Target, the protein-export chaperone SecB from Clostridium: MSKSSLTFKHYIVERVSFEINLEYSGRDLDVEMDLDTSNEIDGDNFATILDLDLFPEAVKNDFPFNMKVRLIGLFTIQNDEKEEIKESYIEKNSVSILFPYLRSIVSTYTANSNVNTTILPTINVIKYLEKKRRKDAEV

Starting binder, a nanobody: EVQLVESGGGLVQPGGSLRLSCVGSGRNFDRYSIGWYRQAPGQEPEFLARINILGKILYADSVKGRFTISRDLAKSTVYLQMDYLKPEDTAVYYCNAEKSINRITAWGQGTQVTVSS

In silico complex, binder last:
């Protein structure tokens, strides 16, 4: 009989950058983002790192601003789990837990920055990352 | 995808020092854990030091106190300062990049370090 538990301890916003594009044309456009993930594992503890680049290279691409966020989530896994389940927790569940916080950070910051409030899209973040990884492999 | 180039190797006398550089090309160097390894002919690669994505540093016992790893993200570079070099430190030195455990790494092509009178 196994106990299965992924514990989310807390998150840290390691850094945020925001740079407005004062020369933005005002065109109508959809949210453009690049989201990447990494992990650091130390025994039963791990960190999941989300790196967001919202509206990348905004001046060159005529986007309204560029915003970057590194969000770090700290987690614990019970050591009696199967390795496949641990990998799923690290690669998938931790990201799903963290993404709503990332969305909140973006919406709050853009609302306070007197730009159009930007809310990260309601997406399946795991499918987004799987699709991104598939595209990288095809190149 | 990050590409890595090592430099700074050479011939040095016992007791001397060298500083190796691992320069990354490509975007987002700060998203990688960078480690240093060395390999003498006919031997398996030996781990030396690592600076992880969050800046935590780990050293192998064999080099603790003599080698120092550091990172300059503005230059996309990780350094290995090697002091009090011994003939046993003679090897090809490599850096690698990891993003997650058991996940795609990149390796440099290596730089030769020879410690000899």
């Amino acid at each position: 009989m196994s106990k299965s538990s992924l514990t989310f301890k807390h998150y840290i916003v390691e850094r945020v950058s925001f740079e407005i594009n004062l020369e933005y044309s005002g065109r109508d456009l959809d949210v453009e983002m690049d989201l990447d993930t990494s992990n650091e594992i130390d025994g039963d503890n791990f960190a999941t790192i989300l790196d967001l680049d919202l509206f990348p290279e905004a001046v060159k691409n005529d986007f309204p601003f560029n915003m970057k966020v590194r969000l770090i989530g700290l987690f614990t896994i019970q050591n009696d789990e199967k390795e496949e389940i641990k990998e799923s927790y690290i690669e998938k569940n931790s990201v799903s837990i963290l993404f709503p916080y990332l969305r909140s950070i973006v919406s709050t910051y853009t609302a306070n920055s007197n730009v159009n409030t930007t809310i990260l899209p309601t997406i399946n973040v795991i499918k987004y990352l799987e699709k991104k990884r598939r595209k990288d492999a095809e190149v | 995808e990050v590409q890595l180039v090592e430099s700074g190797g050479g011939l040095v006398q016992p007791g001397g020092s060298l500083r190796l550089s691992c320069v990354g090309s490509g975007r987002n160097f700060d998203r990688y854990s960078i480690g240093w390894y060395r390999q003498a002919p006919g031997q398996e690669p030996e781990f030396l030091a690592r600076i992880n994505i969050l800046g935590k540093i780990l050293y192998a016992d064999s080099v603790k106190g003599r080698f120092t790893i550091s990172r300059d993200l503005a230059k996309s570079t990780v350094y290995l300062q090697m002091d009090y070099l011994k003939p046993e430190d003679t090897a090809v030195y490599y850096c690698n990049a990891e993003k997650s455990i058991n996940r795609i790494t990149a390796w440099g092509q290596g730089t030769q370090v020879t410690v000899s009178s």

The site is a largely acidic stretch of SecB strands, running from Asp34 to Asp42 and taking in Ile49, Ile72, Arg15 and Arg70, with helices alongside. Numbering is sequential along each chain, with no antibody scheme. All structures and changes in binding here are predicted, not measured. Each mutant is built on the best design so far, called the working design.

Should I expect L54V/K99N/S100R to change binding? Binder Leu54 rests on target Ile49 and Ile72, Lys99 pairs with target Asp36, and both Lys99 and Ser100 hydrogen-bond to target Asn39.

Yes, predicted binding is far worse, and no reliable pose emerges. Shrinking a hydrophobic contact and removing a charge could both hurt, but the edits cannot be separated.

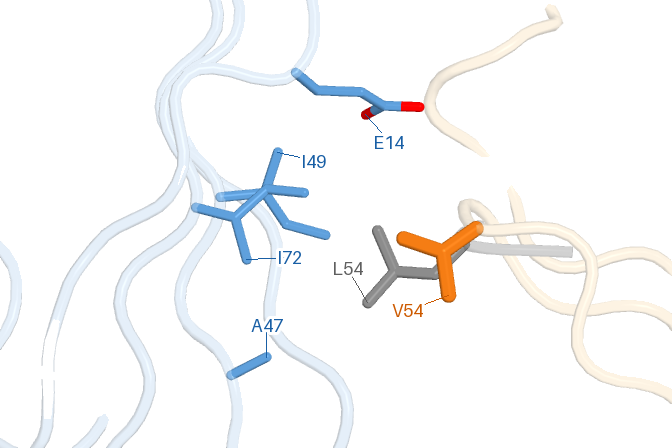
L54V laid onto the earlier pose near target Ile49 and Ile72, with the old side chain gray, the new one orange and target residues blue. Dashes in these pictures mark polar contacts in a single prediction; the text counts only contacts that most of the models share.

Is the R27K/R31Y/R103E mutant a stronger binder? Binder Arg27 pairs with target Glu57, Arg31 with target Asp34, Asp36 and Asp51, and Arg103 lies near the like-charged target Arg133.

No, it is predicted to be much weaker, with its placement uncertain. Taking positive charge away from the aspartate cluster is a plausible cause.

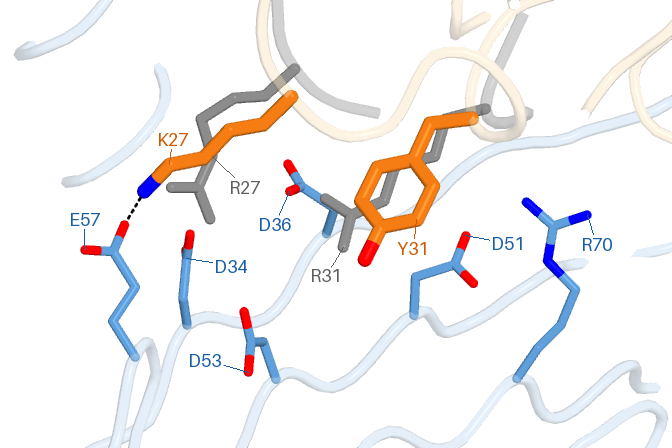
R31Y and R27K with target Asp34, Asp36, Asp51 and Glu57.

Could you tell me whether S100G, at the CDR3 serine that hydrogen-bonds to target Asn39, improves affinity?

Yes, predicted affinity improves, and this becomes the working design. Glycine only grazes Asn39, so contacts do not explain the gain. It may let the loop bend more comfortably.

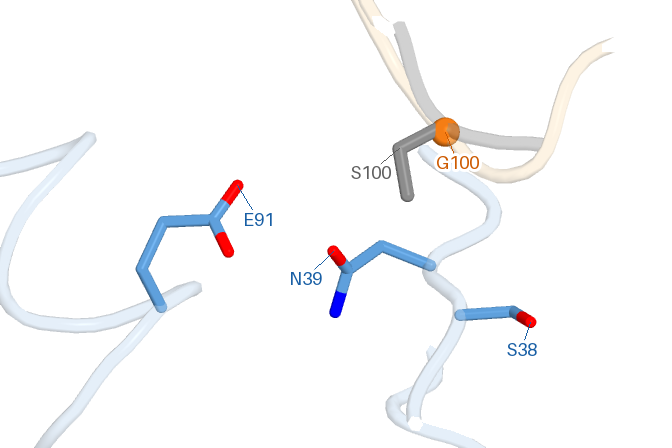
S100G beside target Ser38, Asn39 and Glu91.

What is the expected affinity change for S33G/I53P/G100T? Binder Ile53 leans on target Glu40 and Ile49 and bonds to Glu40 through its backbone, while Ser33 and Gly100 hardly touch the target.

A large predicted decrease. Pro53 trades those contacts for a backbone bond to target Arg70, Gly33 loses touch, and Thr100 only brushes target Asn39. Binder Arg27 gains target Asp34, but binder Asp30 nears the like-charged target Asp51. Proline's lack of a backbone NH may contribute.

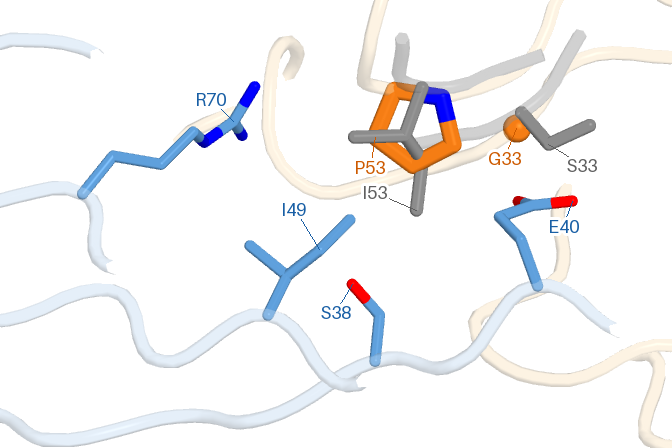
I53P and S33G near target Glu40, Ile49 and Arg70.

Should I expect R27N, at the CDR1 arginine that pairs with target Asp53 and Glu57, to leave binding intact?

Yes, predicted binding holds, although asparagine makes no lasting contact. These salt bridges seem dispensable, perhaps because water competes for them. The edit is not kept.

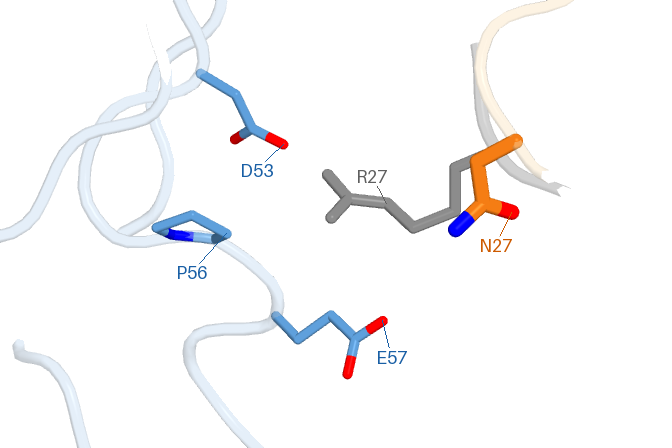
R27N near target Asp53 and Glu57.

Is the I101Y mutant, which replaces an isoleucine resting on target Ile41, a stronger binder?

No, it is predicted to bind about as well and is set aside. Tyrosine keeps Ile41, reaches target Glu87 and Ile90, and hydrogen-bonds to target Glu83. Burying its hydroxyl may offset the extra contact.

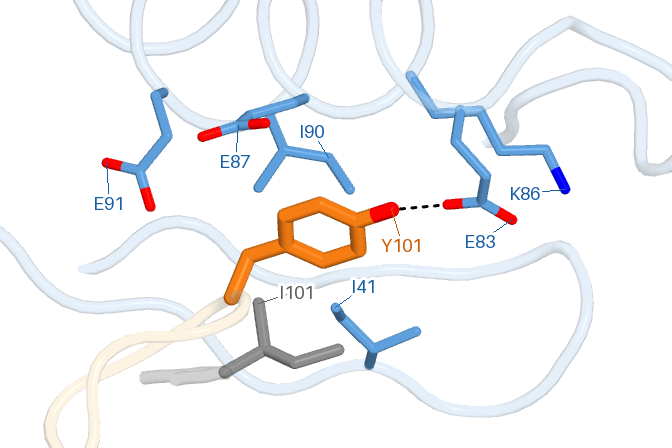
I101Y among target Ile41, Glu83, Glu87 and Ile90.

Could you tell me whether K56L, at the CDR2 lysine paired with target Asp42, improves affinity?

No, predicted affinity drops. Leucine finds no stable partner, which suggests this salt bridge matters.

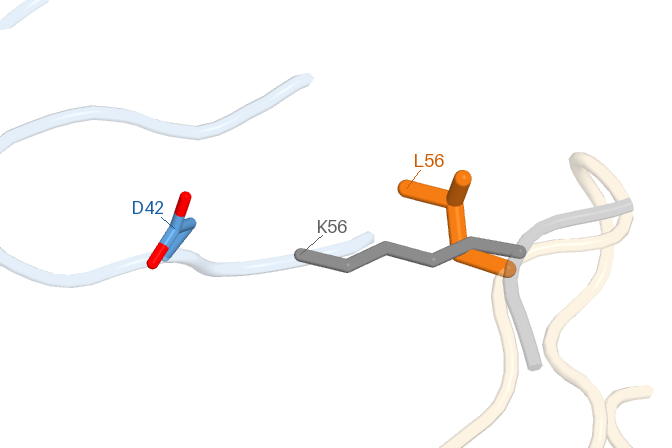
K56L beside target Asp42.

What is the expected affinity change for N52K/I101Y/R103N? Binder Asn52 touches target Glu40, Ile101 touches target Ile41, and Arg103 bonds to the backbone of target Thr37, near Arg133.

None to speak of is predicted, so nothing is kept. Lys52 retains Glu40 and bonds to the Ile41 backbone, Tyr101 spreads onto the target helix from Glu83 to Glu91, and Asn103 disengages. Gains and losses may cancel.

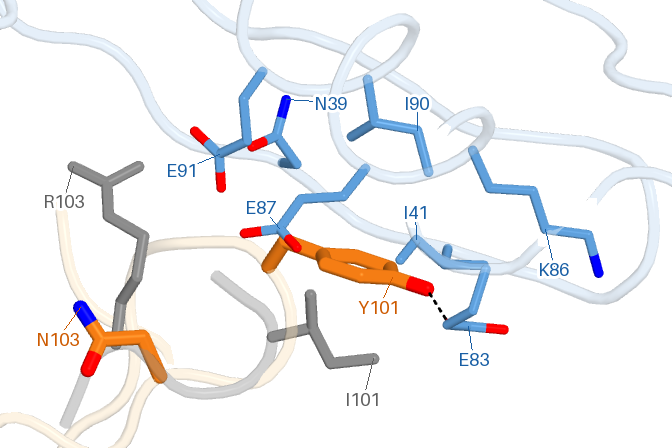
I101Y and R103N with target Ile41, Glu83, Glu87, Ile90 and Glu91.

Should I expect S33P/I53M/L54F to change binding? Binder Ser33 skims target Glu40, while Ile53 and Leu54 cover target Glu40, Ile49 and Ile72.

Yes, predicted binding is far worse, with no dependable pose. Longer or bulkier side chains may not fit this patch, or proline may distort the binder.

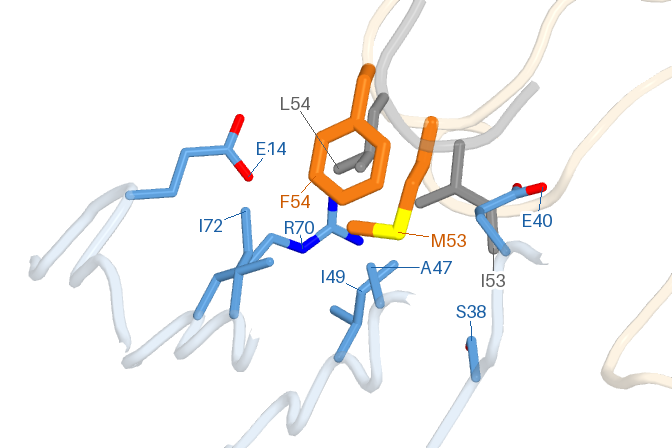
I53M and L54F laid onto the earlier pose near target Glu40, Ile49 and Ile72.

Is the N52D mutant, which replaces the asparagine lying against target Glu40, a stronger binder?

No, it is predicted to bind about as well and is not adopted. Aspartate stays against Glu40 despite their like charges, so this position appears fairly indifferent to charge.

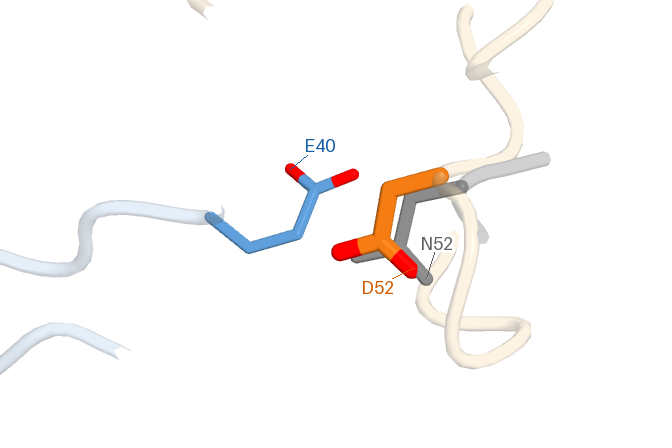
N52D against target Glu40.

Could you tell me whether D30Q/I53K/K56Y improves affinity? Binder Asp30 engages target Arg15 and Arg70, Ile53 sits on target Glu40 and Ile49, and Lys56 pairs with target Asp42.

No, predicted affinity drops sharply, and the pose becomes uncertain. The edits remove charged partners and put a charge at a hydrophobic contact, and any of them could contribute.

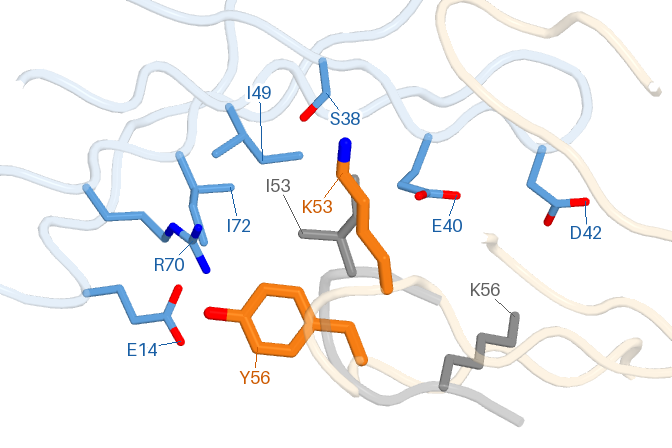
I53K and K56Y near target Glu40, Asp42 and Ile49.

What is the expected affinity change for R31E? Binder Arg31 pairs with target Asp34 and Asp36 and lies against Asp51, near target Lys132.

A large predicted decrease, leaving no convincing pose. Glutamate probably turns attraction to the aspartates into repulsion, and this single edit points to position 31 as an anchor.

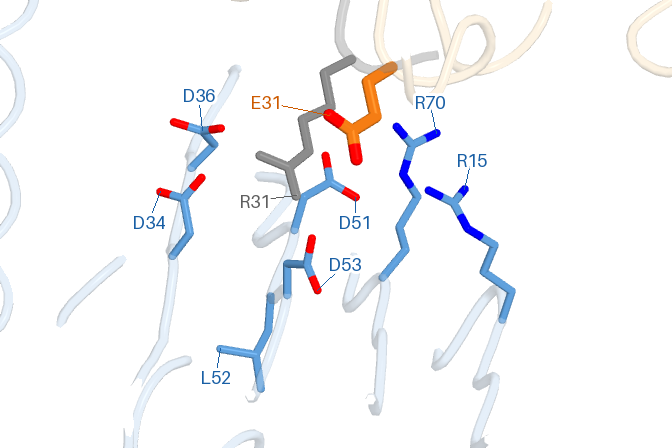
R31E by target Asp34, Asp36 and Asp51.

Should I expect G100D, at the glycine that grazes target Asn39, to change binding?

Yes, predicted binding is far worse. Aspartate gains a salt bridge to target Arg133, but binder Lys99 loses its backbone-to-backbone bond with Asn39. The new charge pair may pull the loop off the target strand.

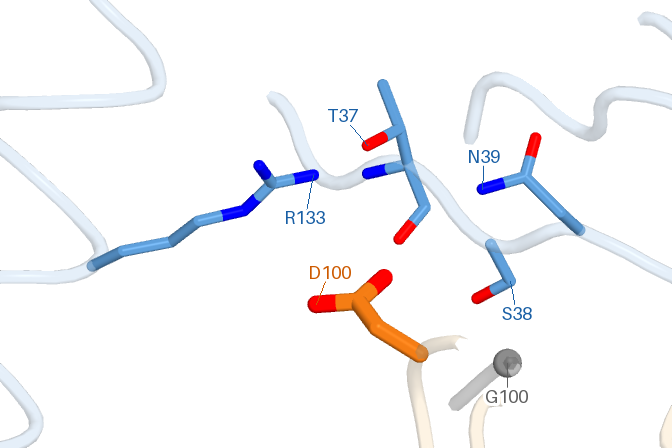
G100D near target Asn39 and Arg133.

Is the N52G/G100L/I101Y mutant a stronger binder? Binder Asn52, Gly100 and Ile101 respectively touch target Glu40, skim Asn39 and rest on Ile41.

No, it is predicted to bind about as well and is left behind. Gly52 nearly lets go, Leu100 settles on target Thr37 and Arg133, and Tyr101 reaches the helix and bonds to Asn39. Position 100 can apparently hold a bulky neutral side chain in this combination.

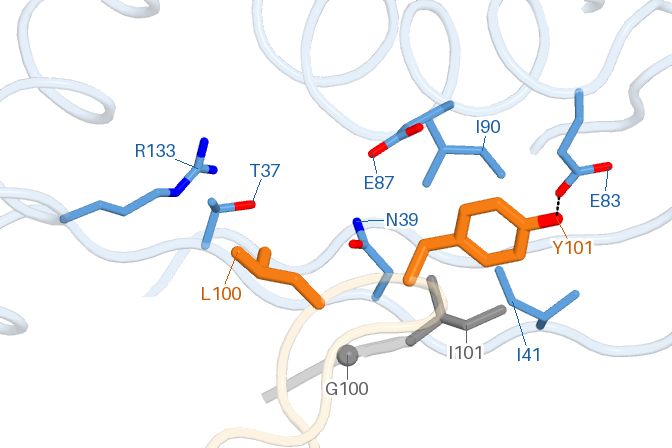
I101Y and G100L with target Thr37, Ile41, Glu83, Ile90 and Arg133.

Could you tell me whether I101Y/N102R/I104P improves affinity? Binder Ile101 rests on target Ile41, while Asn102 and Ile104 have no lasting target contact.

Yes, predicted affinity improves, and all three edits enter the working design. Tyr101 lies against target Ile41, Lys86, Glu87 and Ile90 and hydrogen-bonds to Asn39, Glu83 and Glu91. Arg102 pairs with target Glu87, and binder Arg103 gains a bond to target Thr37. Pro104 stays clear of the target but may stiffen the loop. Since I101Y alone is neutral, the gain likely needs one or both of its companions.

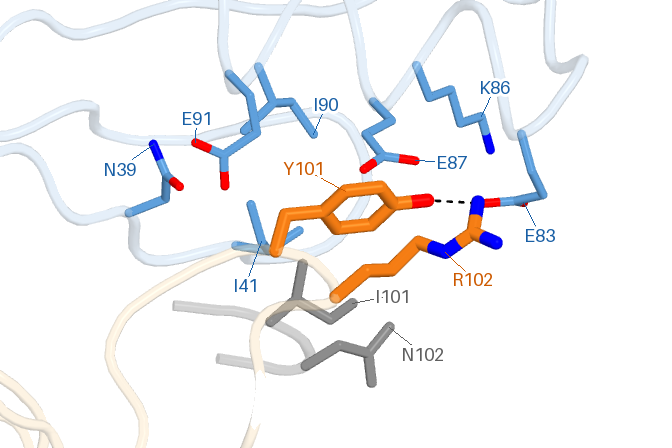
I101Y and N102R with target Ile41, Glu83, Lys86, Glu87 and Ile90.

What is the expected affinity change for R103W? Binder Arg103 now hydrogen-bonds to target Thr37 and pairs with target Glu91, still near Arg133.

A predicted decrease. Tryptophan lies against target Thr37, Lys132 and Arg133 but gives up the polar bonds, and binder Tyr101 loses target Asn39 and Lys86. In this loop, bulk seems a poor substitute for those bonds.

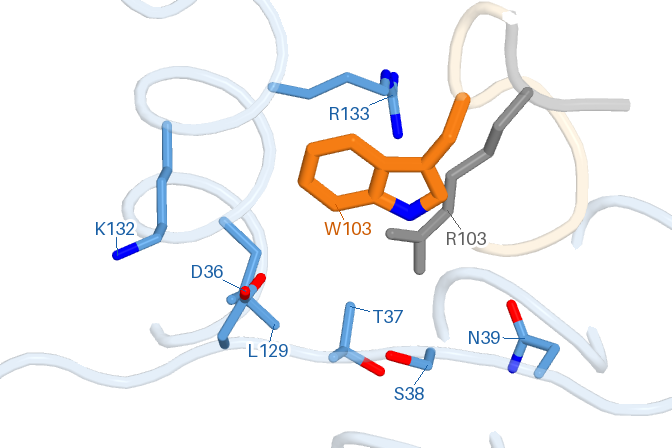
R103W near target Thr37, Lys132 and Arg133.

Should I expect G100L/Y101T/R102N to change binding? Binder Gly100 skims target Asn39 and Glu91, Tyr101 spans target Ile41 and the helix, and Arg102 pairs with target Glu87.

Yes, predicted binding is worse. Leu100 touches target Ser38 and Asn39, Thr101 bonds to Asn39 and Ile41 but falls short of the helix, and Asn102 disengages. Binder Arg103 takes over Glu87 and leaves target Thr37. A reduced hold on the helix may explain the drop.

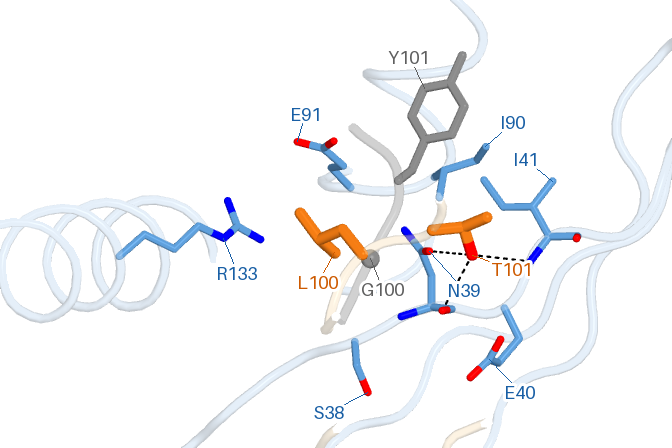
Y101T and G100L with target Ser38, Asn39, Ile41 and Ile90.

Is the N52G mutant, which removes the side chain resting on target Glu40, a stronger binder?

No, it is predicted to bind about as well, so the working design stands. Glycine scarcely meets Glu40 and binder Ile53 stops leaning on it, but binder Leu54 gains a backbone bond there, perhaps compensating.

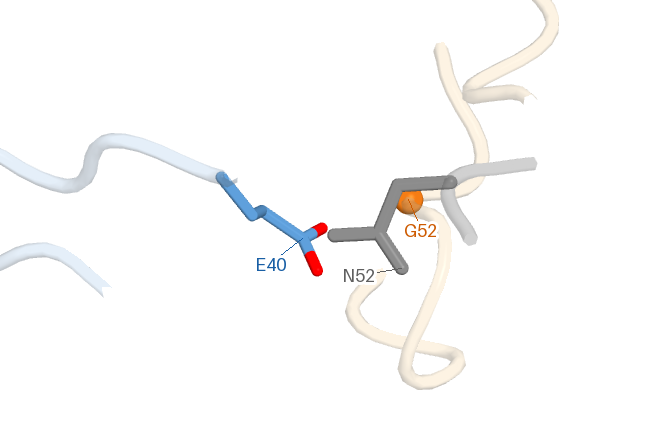
N52G beside target Glu40.

The best design overall carries S100G/I101Y/N102R/I104P. It has a confidently modelled interface and is predicted to bind far better than the starting nanobody.

Its sequence: EVQLVESGGGLVQPGGSLRLSCVGSGRNFDRYSIGWYRQAPGQEPEFLARINILGKILYADSVKGRFTISRDLAKSTVYLQMDYLKPEDTAVYYCNAEKGYRRPTAWGQGTQVTVSS

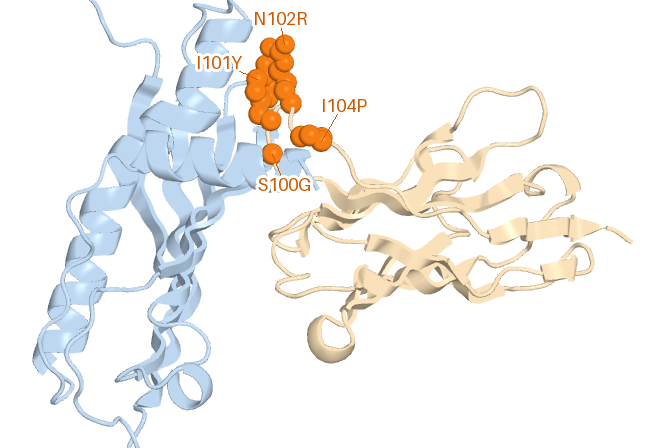
The final complex, with the target pale blue, the binder pale orange and side chains changed from the start as orange spheres.

What does this target want from a binder?

The predictions favor positive side chains facing its acids, most clearly binder Arg31 at target Asp34, Asp36 and Asp51, and binder Lys56 at target Asp42. They also favor keeping binder Ile53 and Leu54 on the target's hydrophobic patch, Asp30 by its arginines, and Lys99 along its strand, although these are only tested in combination.

In CDR3, the favored pattern is glycine at 100, tyrosine at 101 reaching the helix, arginines at 102 and 103 meeting target Glu87 and Glu91, and proline at 104. Binder positions 27 and 52 appear forgiving. The predictions argue against an acid at 31 or 100, leucine at 56, and tryptophan in place of the polar bonds at 103.